# A Nanobody Against Ribosomal Protein bL21

The target was the bacterial large ribosomal subunit protein bL21.

Target sequence: MYAVVKTGGKQYRVEENQVLQVELMGDIGESISLTPLMLVDGSTVLAKPSELENVNVNAEIVDRGKSKKITGFTYKNKSNQRRRWGHRQNYNEIKITSISRNK

Starting nanobody, numbered sequentially rather than by an antibody scheme: QVQLQESGGGLVQAGGSLRLSCAASGSISRDDIMGWYRQAPGKEREFVAGILVGVLTEYADSVKGRFTISRDNAKNTVYLQMNSLKPEDTAVYYCAVQKSPPGPIPWDEEEYYDYWGQGTQVTVSS

Computed backbone of the complex, before any changes:
């Protein structure tokens, strides 16, 4: 069983107990709910908003860090350096604690 | 291993339509992402559209509202219906498959697509 969730403008395929890096969502220890776009459970596929109303994807924030810059300087496209002193963006690590459907 | 075979390319006038097909064979499941990329002469290959489980779709902004991706999971075949074609849509169109690990879905990151077709030429004349 897995879900697809949307957070921070990105979509993630998630399973229970998975840890993933996402844009900052809160403080370490905080429980959060993620917005499901799809649930796949065996032969069952839920993707309509009415079907997803009873789907819950819960997670806990387990860490905070900074991502590496995407502009390592070995990339060398000498033509188009959009800019690169980059900021490392802050992120959370979250652990998916449950993926479930209400009865 | 996955093998991909595109078809449906050709020459069409601006404003016209084409439907591309890509048949996949081998070790492919409905949970694998199938998508379309295109490469115009002198440009980098760019994402066009992707589909997961025949239901979840993503499109490049340049084609939204004009192109529609669909998939027949029983045949492992993905389609790209291209309407209102413009000369800038001229490119070689590639079918690609991403074996889907958990984590972020890199719809538009071509390095995550493990298998590629040979491509089919679409030419839109003005």
């Amino acid at each position: 069983m897995y879900a697809v969730v949307k957070t921070g403008g990105k979509q993630y395929r998630v399973e229970e107990n998975q840890v993933l890096q996402v844009e900052l969502m809160g403080d370490i220890g905080e429980s959060i709910s993620l917005t499901p776009l799809m649930l796949v459970d065996g032969s069952t596929v839920l993707a309509k908003p009415s079907e997803l109303e009873n789907v819950n994807v819960n997670a806990e924030i387990v860490d905070r860090g900074k991502s590496k810059k995407i502009t390592g300087f070995t990339y060398k496209n000498k033509s188009n350096q959009r800019r690169r002193w980059g900021h490392r963006q802050n992120y959370n690590e979250i652990k998916i604690t449950s993926i479930s459907r209400n009865k | 291993q996955v093998q991909l075979q595109e078809s449906g390319g050709g020459l069409v006038q601006a404003g016209g339509s084409l439907r591309l097909s890509c048949a996949a064979s081998g070790s492919i499941s409905r949970d694998d992402i199938m998508g379309w990329y295109r490469q115009a002469p002198g440009k980098e290959r760019e994402f066009v559209a992707g589909i997961l489980v025949g239901v979840l779709t993503e499109y490049a902004d340049s084609v939204k509202g004009r192109f529609t991706i669909s998939r027949d999971n029983a045949k492992n075949t993905v389609y790209l219906q291209m309407n209102s074609l413009k000369p800038e849509d001229t490119a070689v169109y590639y079918c690609a498959v991403q074996k889907s690990p958990p984590g972020p879905i890199p719809w538009d990151e071509e390095e995550y697509y493990d298998y590629w077709g040979q491509g089919t030429q679409v030419t839109v004349s003005s």

All structures and binding effects described here were predicted by computation, not measured in a laboratory.

## CDR1 and the CDR3 contact with target Arg13

The first design introduced Ile28Val into CDR1 of the nanobody, and predicted affinity was essentially unchanged. Neither isoleucine nor the smaller valine made a lasting contact with the target, so the missing carbon probably had little to contribute. The starting nanobody remained the current lead.

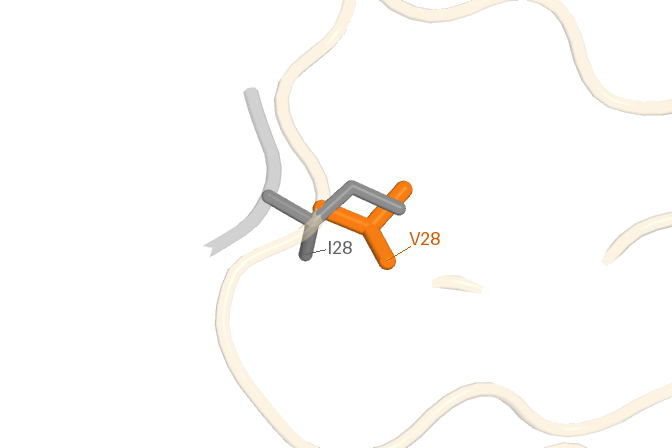
Ile28Val, with the old side chain gray and the new one orange; target residues, blue in the close-ups, are too distant to appear here. Dashes in these pictures mark polar contacts in a single prediction; some don't hold up in repeat predictions, and the text doesn't count them.

Ser100Asp, in CDR3, was computed to be neutral. The serine backbone had hydrogen-bonded to target Arg13, whereas aspartate only grazed that residue and formed no salt bridge despite its opposite charge. Binder Gly103 also lost its backbone bond to Arg13, while binder Pro104 gained packing against target Lys10, possibly in compensation. The mutation was not kept.

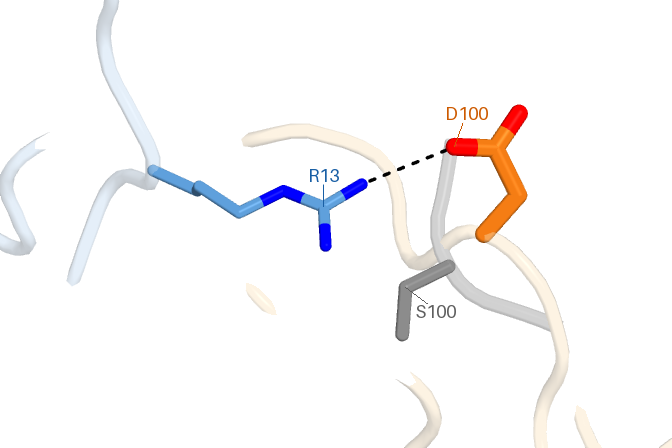
Ser100Asp beside target Arg13, with the old binder superimposed on the new pose.

With Ser100Thr, predicted affinity again stayed level with that of the current lead. Threonine preserved the hydrogen bond to target Arg13, and because that bond came from the backbone, the added methyl group plausibly had little bearing on it. Serine was retained.

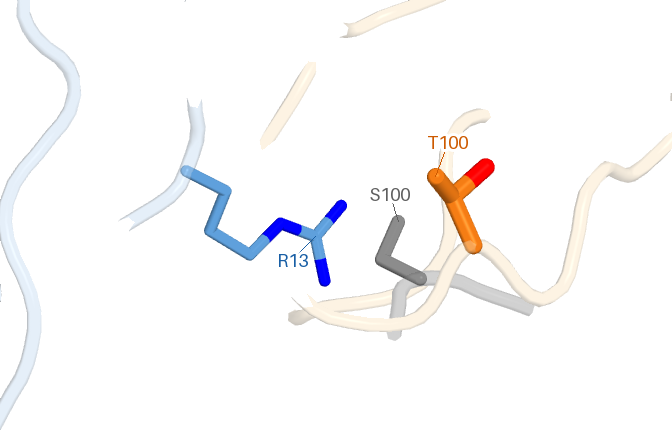
Ser100Thr beside target Arg13.

## CDR2 and the hydrophobic patch around target Met38

Leu56Val, in CDR2, made no appreciable difference to predicted affinity. Leucine had rested against target Val4, Leu37 and Met38, all nonpolar strand residues. Valine kept Val4 and Met38 but no longer reached Leu37, and elsewhere binder Arg30 gained packing and a hydrogen bond with target Ser43. A shorter hydrophobic side chain thus seemed adequate, but the current lead stood.

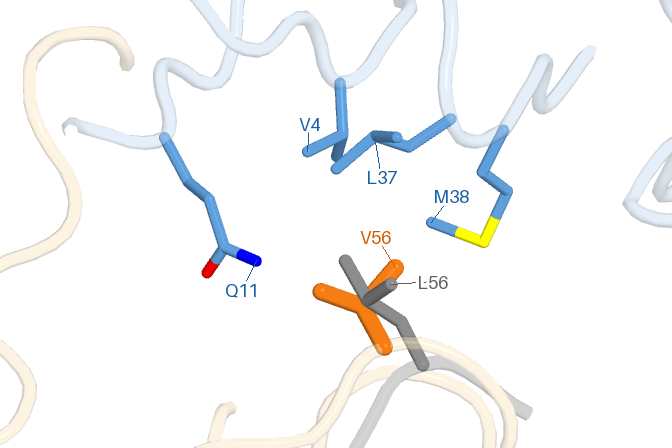
Leu56Val among target Val4, Gln11, Leu37 and Met38.

At the same position, Leu56Pro was computed to be strongly unfavorable. No reliable binding pose emerged, so the fate of the leucine contacts could not be traced. Since valine had been tolerated, smaller size alone was an unlikely cause. Proline restricts the backbone and lacks an amide hydrogen, and it may have distorted this stretch of CDR2.

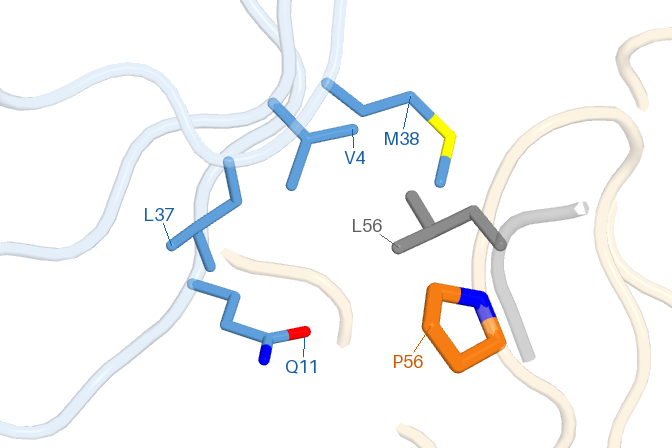
Leu56Pro shown with target Val4, Gln11, Leu37 and Met38.

The next design carried Leu52Val, also in CDR2, and predicted affinity fell. Leucine had packed against target Met38, which valine scarcely reached. The flexible, nonpolar methionine side chain suits close hydrophobic packing, and position 52 apparently needed the length of leucine to supply it. The current lead kept both CDR2 leucines.

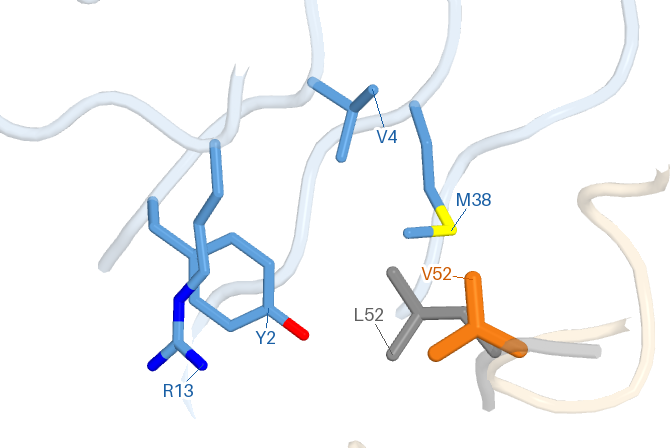
Leu52Val near target Tyr2, Val4, Arg13 and Met38.

## CDR1 and target Tyr2

Asp31Gly, in CDR1, lowered predicted affinity. Aspartate had hydrogen-bonded to target Tyr2 and packed against it, while its backbone bonded to target Arg13. Glycine retained only the backbone interaction. In CDR3, Ser100 and Gly103 lost their bonds to Arg13, although Pro104 gained contact with target Lys10. The lost hold on Tyr2 was a likely cause, perhaps compounded by a more flexible loop.

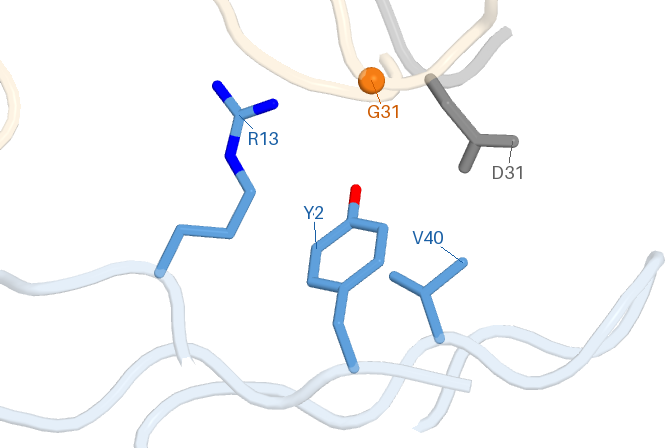
Asp31Gly near target Tyr2, Arg13 and Val40.

When Asp31Thr was tried instead, predicted affinity fell steeply. The nanobody could not be placed on the target with any certainty, leaving no new contacts to examine. A neutral, branched side chain may have been a poor substitute for the carboxylate beside target Tyr2, though why it fared worse than glycine remained unclear. Neither mutation was carried forward.

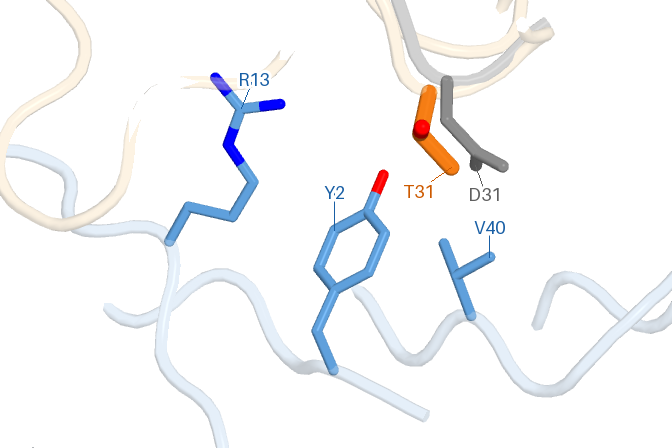
Asp31Thr shown with target Tyr2, Arg13 and Val40.

## Along the target strand from Gln11 to Arg13

Gly103Ala, in CDR3, left predicted affinity about where it had been. Glycine had formed a backbone-to-backbone hydrogen bond with target Arg13; alanine gave this up and packed against target Tyr12. Binder Ser100 also lost its bond to Arg13, and binder Pro104 picked up target Lys10. New packing may have balanced the lost hydrogen bonding, and glycine stayed in the current lead.

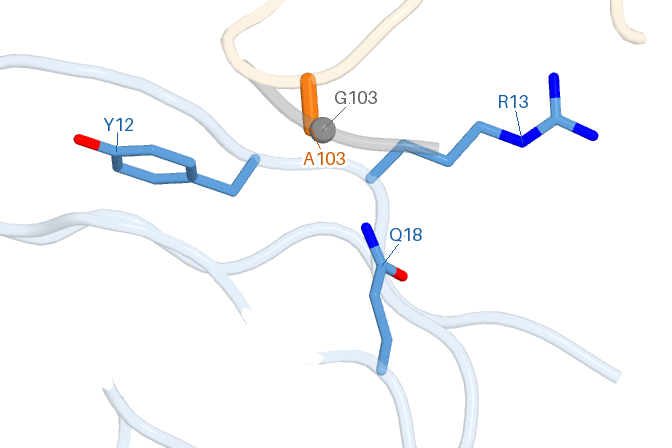
Gly103Ala near target Tyr12, Arg13 and Gln18.

The neighboring mutation Pro102Thr was computed to be neither favorable nor unfavorable. Proline had only skimmed target Arg13, Glu15 and Gln18, and threonine brushed Arg13 alone. The bond from binder Ser100 to Arg13 disappeared once more without evident cost, suggesting that it was dispensable. The design was set aside.

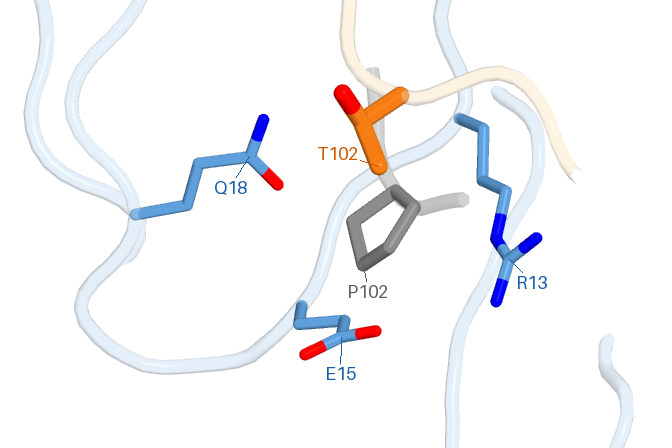
Pro102Thr near target Arg13, Glu15 and Gln18.

Ile33Trp, in CDR1, was computed to be unfavorable. Isoleucine had made no persistent target contact, and tryptophan made only a glancing one with target Arg13, while binder Glu58 gained a hydrogen bond to target Gln11. These contacts did not explain the decline. The bulky ring may have crowded the nanobody's own loops, and isoleucine was retained.

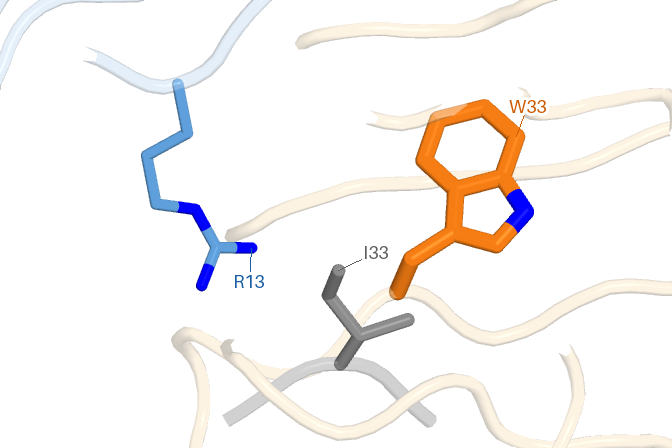
Ile33Trp beside target Arg13.

With Trp107Leu, in CDR3, predicted affinity dropped. Tryptophan had hydrogen-bonded to target Gln11, whereas leucine made no stable contact. An indole NH can donate a hydrogen bond to glutamine, and the leucine side chain has no equivalent group, so losing this bond was the simplest explanation. The current lead kept its tryptophan.

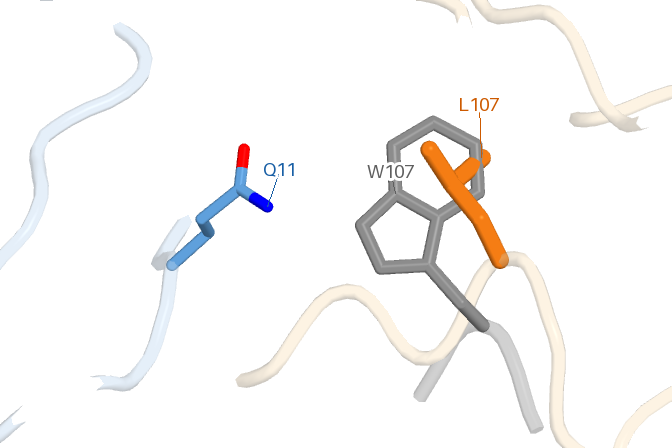
Trp107Leu beside target Gln11.

## The surface around target Tyr2 and Met38

Back in CDR1, Asp31Glu held predicted affinity steady. Glutamate preserved the hydrogen bond and packing with target Tyr2 and the backbone bond to target Arg13, and it added a salt bridge to Arg13. Binder Ser100 and Gly103 lost their bonds to that arginine, perhaps offsetting the gain. Together with the glycine and threonine designs, this suggested that position 31 needed an acidic side chain able to engage Tyr2. Aspartate stayed in place.

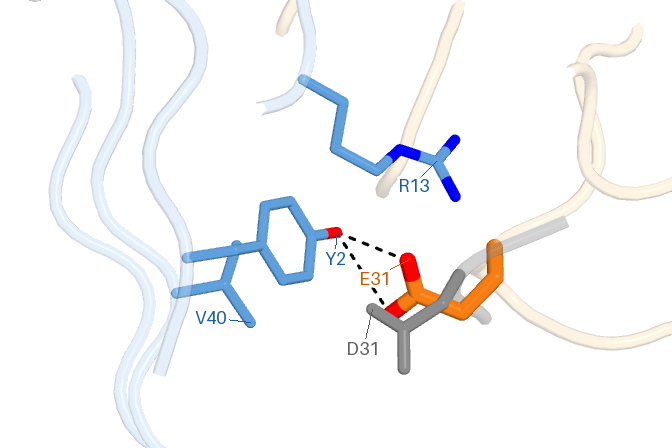
Asp31Glu near target Tyr2, Arg13 and Val40.

In CDR2, Leu52Arg caused a large fall in predicted affinity and was not kept. Leucine had lain against target Met38, but the arginine design gave no trustworthy pose. A long, charged side chain probably suited that nonpolar site poorly, and nearby target Arg13 may have repelled it. Alongside Leu52Val, the result pointed to a need for both hydrophobicity and sufficient reach.

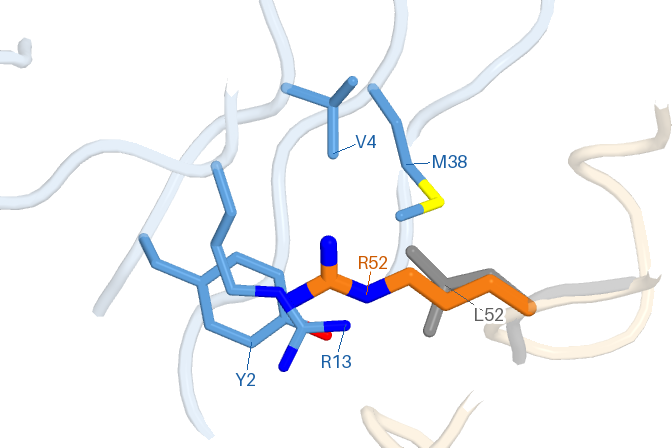
Leu52Arg superimposed on the earlier design's pose, with target Tyr2, Val4, Arg13 and Met38.

## The CDR3 loop at the edge of the interface

The following design carried Pro101Gln, in CDR3, and predicted affinity rose. Proline and glutamine alike made only marginal contact with target Arg13, and binder Ser100 lost its backbone bond to that residue, so the contacts did not account for the gain. Releasing the constraint of the proline ring may have let the loop settle more comfortably. This design became the current lead.

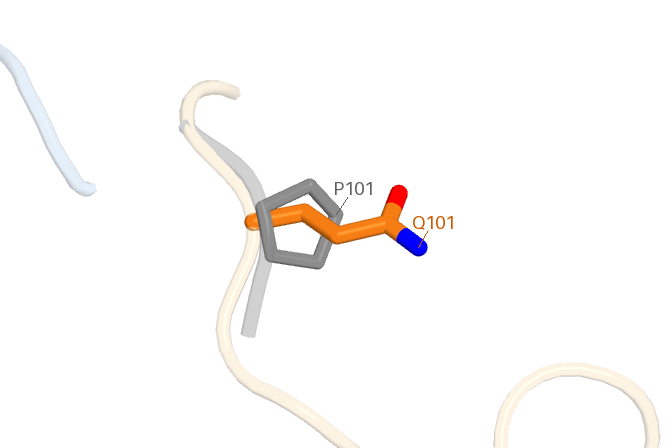
Pro101Gln, with no target residue near enough to be drawn.

Pro106Tyr, added in CDR3 of that lead, was computed to be favorable and was kept. Neither residue touched the target consistently, and the only contact change was that binder Leu56 stopped packing against target Met38. The benefit therefore seemed indirect. Position 106 lay between the binder's contact residues Ile105 and Trp107, where tyrosine might have altered the shape or internal packing of the loop.

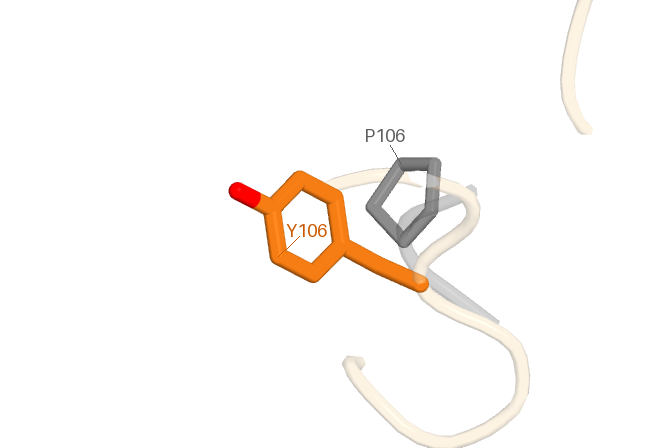
Pro106Tyr, with no target residue within drawing range.

## The interface as a whole

The best design combined Pro101Gln and Pro106Tyr. Its predicted affinity was far above that of the starting nanobody, although its interface was modelled with only moderate confidence.

Final sequence: QVQLQESGGGLVQAGGSLRLSCAASGSISRDDIMGWYRQAPGKEREFVAGILVGVLTEYADSVKGRFTISRDNAKNTVYLQMNSLKPEDTAVYYCAVQKSQPGPIYWDEEEYYDYWGQGTQVTVSS

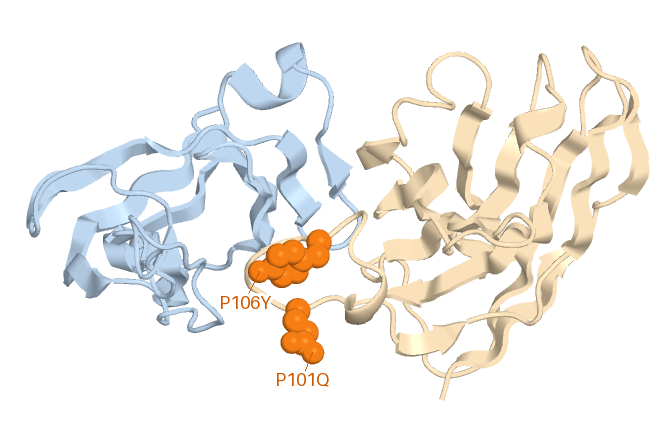
The final complex, with the target pale blue, the binder pale orange and the side chains that differ from the start as orange spheres.

The predictions favored a hydrophobic CDR2 over the target's nonpolar patch. In the final model, binder Leu52, Val53 and Val55 gathered around target Met38, with the valines extending to target Val45 and Ala47, while binder Leu56 covered target Val4 and Leu37. Position 52 did best with leucine, and position 56 accepted leucine or valine. In CDR1, the predictions favored aspartate or glutamate at position 31, facing target Tyr2.

CDR3 followed the target strand from Gln11 to Arg13, where tryptophan was preferred to leucine at binder position 107, probably for its hydrogen bond to Gln11. Binder Gly103 and Ile105 paired with that strand's backbone, and Pro104 and Ile105 packed against target Tyr12. The binder's Val53, Val55, Pro104 and Ile105 were never varied, nor was Arg30, which bonded to the backbone of target Gly42, so their roles rested on modelled contacts alone.

The predictions argued against valine or arginine at binder position 52, proline at 56, glycine or threonine at 31, and tryptophan at 33. They favored preserving the main contact residues while replacing the CDR3 prolines at 101 and 106 with glutamine and tyrosine, respectively, at positions that themselves had little or no contact with the target.